Target, a nucleotidyltransferase family protein or one domain of it: MRDKLNFLKLFSAMNKKKVRYLVAGGVAVNLYGIERATGDIDIVVHLERHNIKKFVEVMKELGFRPKVPVKLEELASKEMREEWVREKGMKVFSLYDPQNPYFLLDVFVEEPFDFDKVYEERKSIKAGNIRIPLVPIKRLIEMKKKVGRPQDIADVYYLKKIEKEWGDE

Starting design, an 80-residue minibinder: MTEELRREKERLERLISTVAAQILNAIYAQIDQKYQIALAGYPSPAARRKMERLQAHFRSLMRRYASLLRQLADVERRGR

A model of the two together, with the target as the first chain:
Amino acid sequence: MRDKLNFLKLFSAMNKKKVRYLVAGGVAVNLYGIERATGDIDIVVHLERHNIKKFVEVMKELGFRPKVPVKLEELASKEMREEWVREKGMKVFSLYDPQNPYFLLDVFVEEPFDFDKVYEERKSIKAGNIRIPLVPIKRLIEMKKKVGRPQDIADVYYLKKIEKEWGDE
Amino acid sequence: MTEELRREKERLERLISTVAAQILNAIYAQIDQKYQIALAGYPSPAARRKMERLQAHFRSLMRRYASLLRQLADVERRGR
Repeated sequence: MRDKLNFLKLFSAMNKKKVRYLVAGGVAVNLYGIERATGDIDIVVHLERHNIKKFVEVMKELGFRPKVPVKLEELASKEMREEWVREKGMKVFSLYDPQNPYFLLDVFVEEPFDFDKVYEERKSIKAGNIRIPLVPIKRLIEMKKKVGRPQDIADVYYLKKIEKEWGDE
Repeated sequence: MTEELRREKERLERLISTVAAQILNAIYAQIDQKYQIALAGYPSPAARRKMERLQAHFRSLMRRYASLLRQLADVERRGR
């Protein structure tokens, strides 16, 4: 039986394998200093073939399973991701920990921005000995405006206040 | 003065790092608690109060850090 996963173990494993990713969603909101409930971790993984294969290897090592009935390795296939978008309207590929199925990892199946450019602008937060790369606050605001659900609108309001307070423009 | 500001920057960075880790651990604990509640059927409000305190502290630290970074940029621009 493996020790329970947590956020720090997840980020540590990805960093050790040099996976390029950016944290978004509610975890990023919390790490920008805004208290609000979150149950999922949303990430943008660089979908370039070499990087996404490294990500899949890390997920297998950590014991994550897909929520949909497909092979995890298929996430590394551009053709499969394009089919999921076209046929199912998929926006995120969800992974779960069998030892805690409420621990969900949502991976964007299409990059919502120019990954290389946004990655250069990333906000890096150190948590303990782990560096956590966040989607830059301006991009996070843009992403949430596009979605526009009530929680996203609330997040935009507070993120804009934080942006002015921290000077992260 | 610049040495004093750099020492305080490092101190704040260590504190921010510690609190960020505590926030992540608290988020995970809420997820785990939700799972345990689904198995057992009752909630625990203490975790919410802890998260509120952690976030208030984190916001204070980040505000102070942003102000300090502006002070350092001003000092370095003027050459002291």

The binder's first helix runs from the target's K126–G128 segment, across hydrophobic F7, L8, F11 and L31, to a loop carrying N100, Y102 and F103. Its second helix lies against target N30–E35, E165 and W166. Every structure and binding outcome here is computed, not measured.

## Variant 1

With L24R and Q55T, predicted affinity is much lower, and no reliable pose emerges. In the baseline, the best design so far, L24 sits against target F7, L8, F11 and L31, while Q55 hydrogen-bonds to target N30. Burying a charge among hydrophobic side chains is probably costly, though the shorter threonine may also contribute.

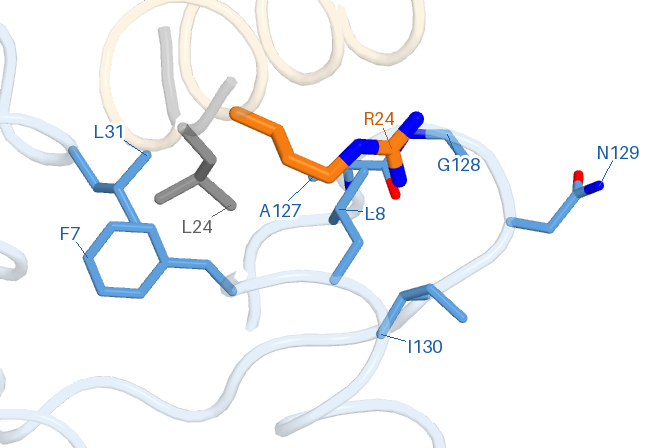
L24R overlaid on the earlier pose near target F7, L8 and L31, with the old side chain gray, the new one orange and target residues blue. Each close-up shows one of several predicted models, with close polar atoms joined by dashes; only those that persist from model to model count as bonds in the text.

## Variant 2

Y28R and K34Y leave predicted affinity about the same. Arginine keeps tyrosine's hydrogen bond to the target L5 backbone and most of its packing, but loses the bond to target N100, which binder D32 picks up. Y34 only grazes target Y102, where binder A38 now packs. These exchanges may balance out.

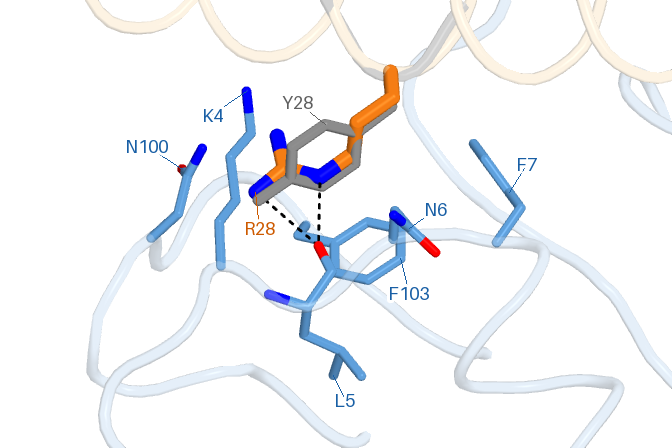
Y28R beside target K4–F7, N100 and F103.

## Variant 3

Combining D32E and E52R gives higher predicted affinity. The longer glutamate keeps the salt bridge to target K4 and adds packing against it. Arginine replaces a negative charge near target E35 and rests against that residue, plausibly relieving repulsion. Either could explain the gain, and both enter the baseline.

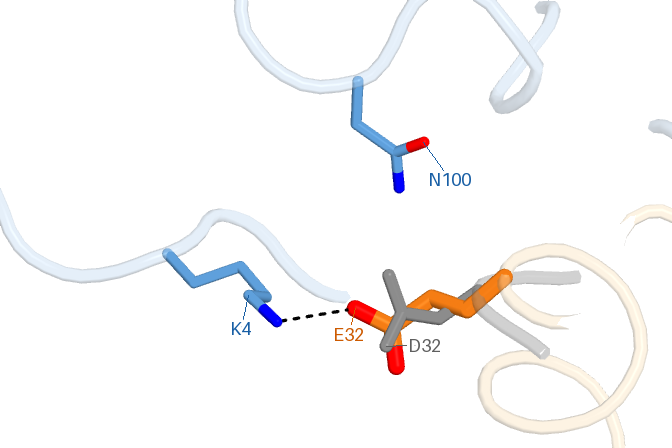
D32E with target K4 and N100.

## Variant 4

A21T with R63D makes predicted affinity much lower and leaves the pose uncertain. Branched threonine may fit poorly where alanine touches target A127. On the second helix, aspartate removes the arginine's salt bridge to target E165 and could repel it instead.

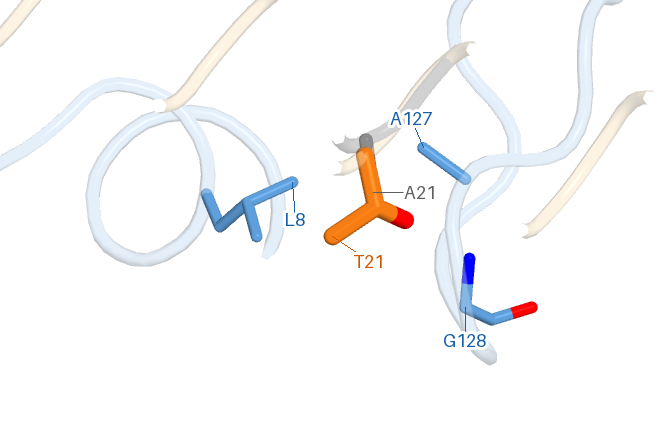
A21T near target L8, A127 and G128.

## Variant 5

For S17M and I23Q, predicted affinity is far lower, with no dependable pose. Baseline S17 packs against target K126 and makes a backbone hydrogen bond with target G128, a close approach that methionine might obstruct. Binder I23 only brushes target N30, but its replacement cannot be ruled out as a cause.

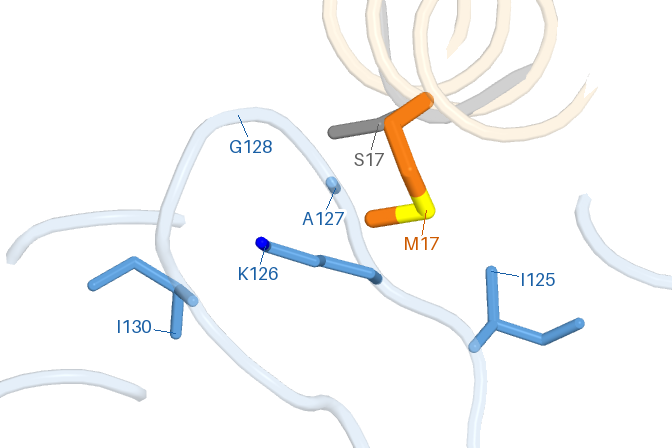
S17M overlaid on the earlier pose beside target I125–G128.

## Variant 6

S17A, N25Q and S67K produce no appreciable change in predicted affinity. Alanine preserves the packing on target K126 and the backbone bond to G128, so the serine hydroxyl appears dispensable. Binder positions 25 and 67 have no lasting target contact before or after.

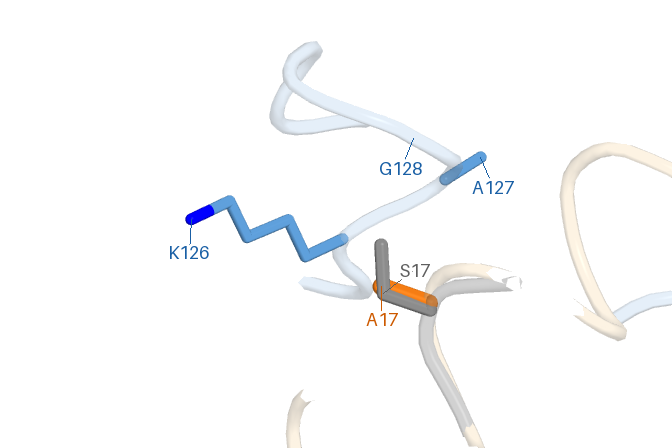
S17A against target K126, A127 and G128.

## Variant 7

After R52K and L69A, predicted affinity is lower. Lysine touches target E35 as arginine does, and position 69 has no stable target contact in either design. The contacts do not explain the decline.

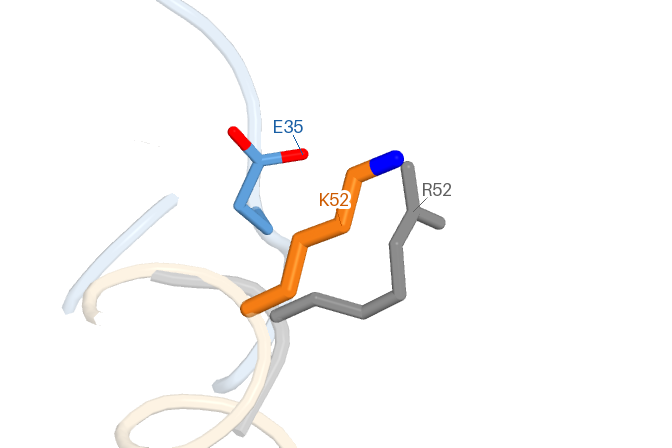
R52K next to target E35.

## Variant 8

L24T, E32D and G41A together give far lower predicted affinity and no trustworthy pose. Threonine is smaller and more polar than leucine, and probably covers target F7, F11 and L31 poorly. Aspartate shortens the side chain reaching target K4, while G41A alters a binder loop away from the interface.

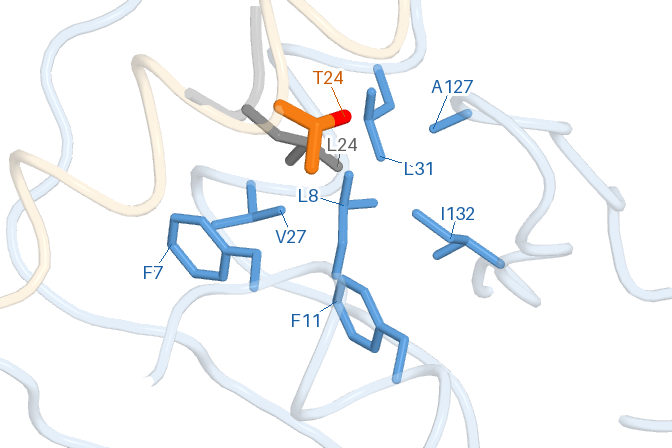
L24T overlaid on the earlier pose among target F7, L8, F11 and L31.

## Variant 9

With A21W and I27Y, predicted affinity is again much lower and the pose unresolved. Baseline A21 meets target A127, and I27 fits against target F7, N30 and T38. Either large aromatic replacement might prevent the first helix from seating.

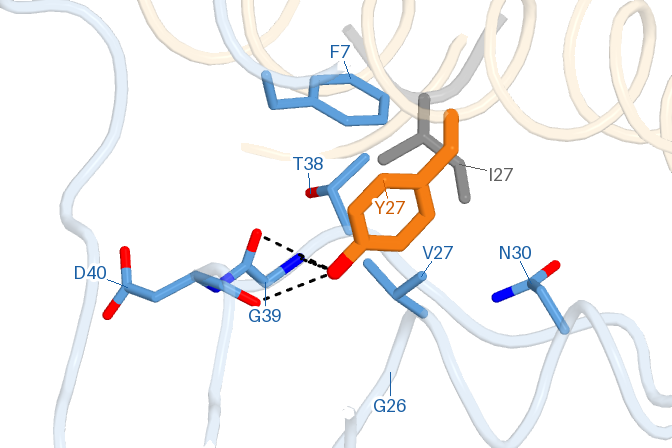
I27Y near target F7, N30, T38 and G39.

## Variant 10

S17A, Y28D and G79A make predicted affinity much higher. The pose shifts as aspartate gives up tyrosine's broad packing and hydrogen bonds, stays against target N6 and F7, and bonds to the F7 backbone. A carboxylate is well suited to accepting such a bond from a backbone NH. Binder L24 trades target L31 for L8, and binder E32 gains a hydrogen bond to target N100.

A17 keeps the existing contacts and position 79 has no steady ones, so Y28D is the likeliest cause, although it is not tested alone. All three replacements join the baseline.

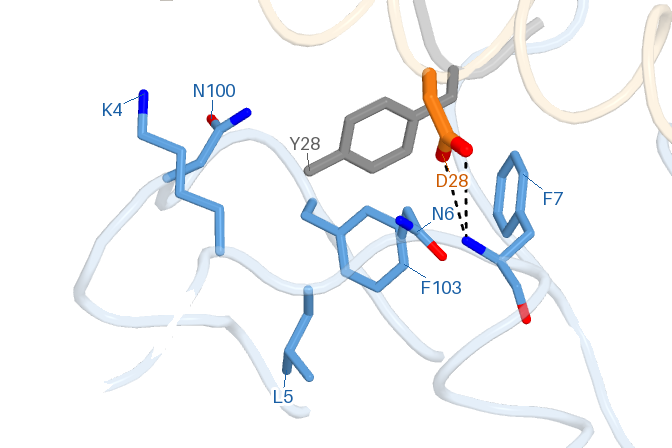
Y28D beside target K4–F7, N100 and F103.

## Variant 11

Pairing A20W with N25L yields much lower predicted affinity. Tryptophan reaches beyond target A127 to N30 and L31, and leucine packs on target L8, which asparagine only skims. Yet binder I27 loses target T38, suggesting that the added bulk disturbs the helix's fit.

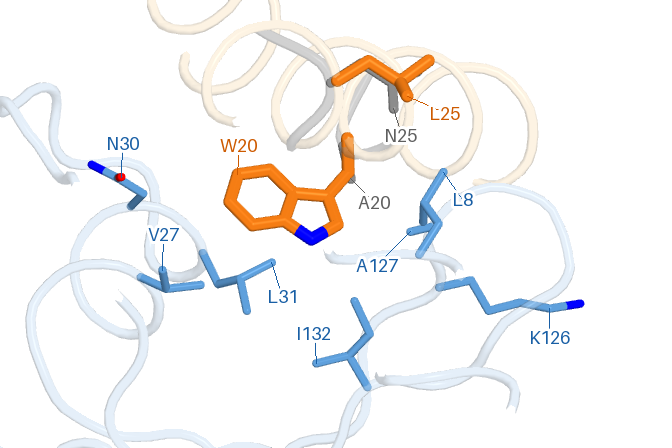
A20W and N25L near target L8, N30, L31 and A127.

## Variant 12

Under T2S, A21K and R52A, predicted affinity is essentially unchanged. Lysine keeps target A127 and adds L8 and G128, while binder L24 loses that L8 contact. Position 21 can apparently accommodate a long, flexible side chain. Neither position 2 nor 52 steadily touches the target in this pose, which may explain why the arginine can go.

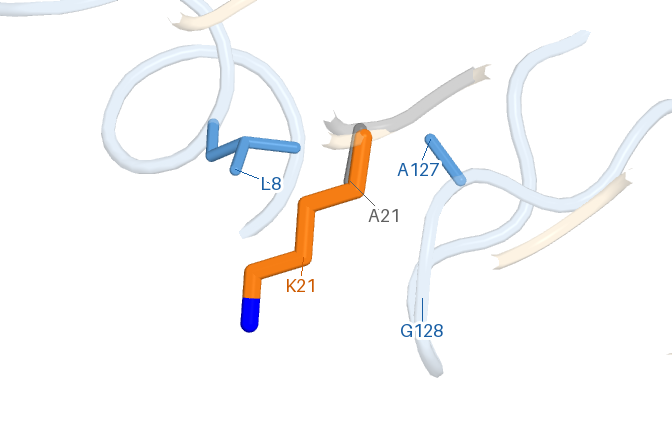
A21K with target L8, A127 and G128.

## Variant 13

A20M and R59I result in lower predicted affinity. Methionine extends past target A127 to L31 and I125, but binder I27 loses target T38 and binder I31 loses target G39, again hinting at crowding. Isoleucine still touches target E35, though without arginine's complementary charge.

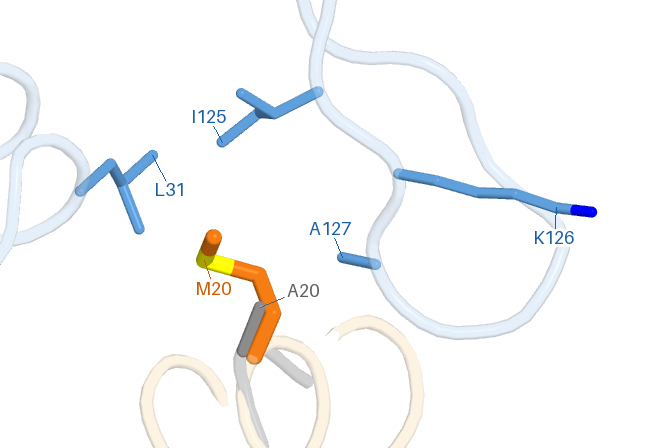
A20M near target L31, I125 and A127.

## Variant 14

With T18V and L24I, predicted affinity holds about level. Valine, like threonine, hardly meets target G128. Isoleucine loses target F11 but retains F7 and L8, apparently preserving enough hydrophobic packing.

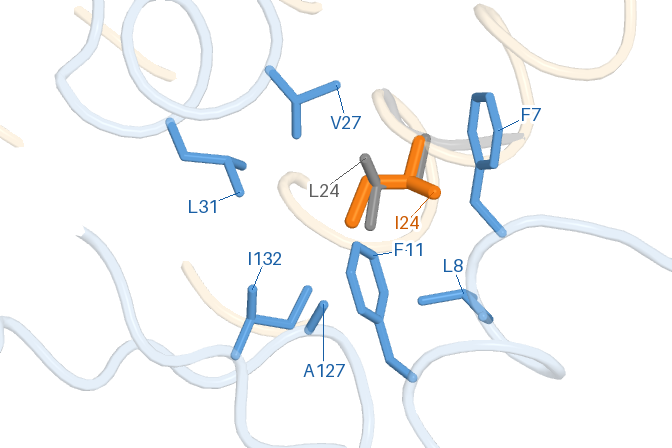
L24I among target F7, L8, F11 and L31.

## Variant 15

A20L, D28S and R80I leave predicted affinity far lower. Leucine adds contacts with target L31 and I125, while serine loses the bond to the target F7 backbone. The pose shifts, and binder E32 loses its bond to target N100. Bulk at 20 and the missing carboxylate at 28 are both plausible causes; position 80 stays clear of the target.

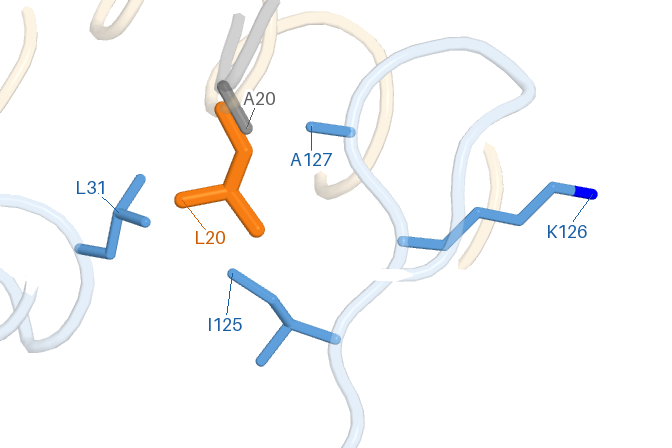
A20L near target L31, I125 and A127.

## Variant 16

When L24I comes with R59N and R77H, predicted affinity is much lower. Isoleucine trades target F11 for L31 and I132, asparagine leaves target E35 to bond with the G33 backbone, and histidine loses a faint contact with target E165. In the shifted pose, binder E32 and Y35 lose target N100, and binder I31 loses target F103. Since L24I is tolerated in variant 14, suspicion falls on the arginine replacements or the combination.

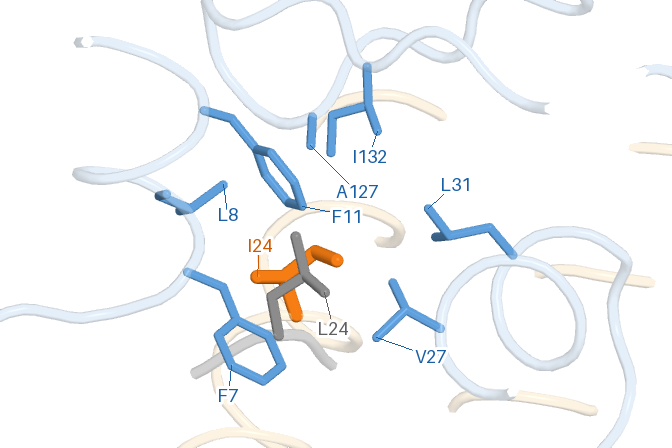
L24I with target F7, L8, F11, L31 and I132.

## Variant 17

N25D and R80E give far lower predicted affinity. Position 25 still only grazes target L8 and position 80 stays out of contact, so their own contacts offer no explanation. The added negative charge may drive the accompanying shift, in which binder E32 and Y35 lose target N100 and binder R59 leaves target E35.

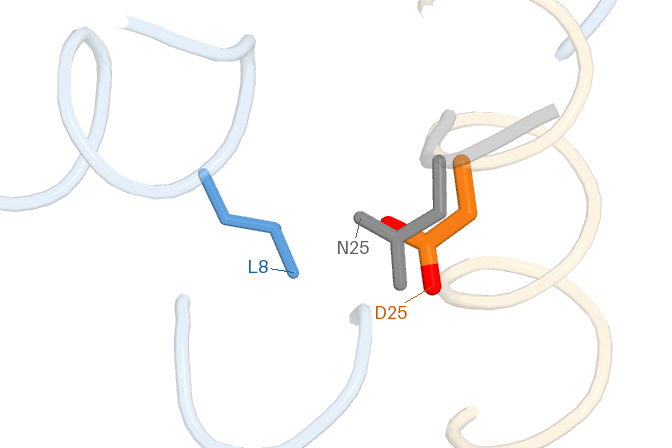
N25D near target L8.

## The resulting design

The best design overall is variant 10, carrying S17A, Y28D, D32E, E52R and G79A. Its modelled interface is confident, and its predicted affinity is much higher than the starting design's.

Final sequence: MTEELRREKERLERLIATVAAQILNAIDAQIEQKYQIALAGYPSPAARRKMRRLQAHFRSLMRRYASLLRQLADVERRAR

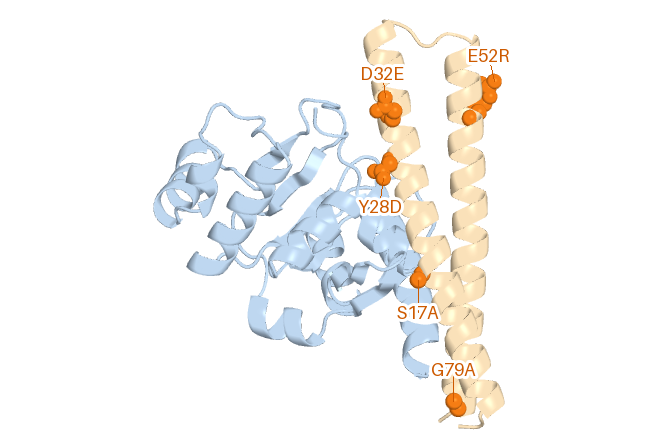
The final complex, with the target pale blue, the binder pale orange and side chains that differ from the start as orange spheres.

The predictions favor a closely seated first helix, with alanine or serine at 17 and alanine at 20 against target K126–G128. Hydrophobic side chains carry the middle: leucine or isoleucine at 24 on target F7 and L8, with binder I27 and I31 also on F7. Binder D28 bonds to the target F7 backbone, binder E32 engages target K4 and N100, and binder K34 and Y35 meet target Y102. On the second helix, F58, M62 and Y65 cover the target's N30–E35 stretch, L69 touches target W166, and arginine is favored at 59, beside target E35.

Although each was tested alongside other replacements, the predictions argue against bulk at 17, 20 or 27, polar residues at 24, serine in place of D28, and acidic residues at 25 or facing target E35. Extra contacts appear to offer little when they disturb the seating of the first helix.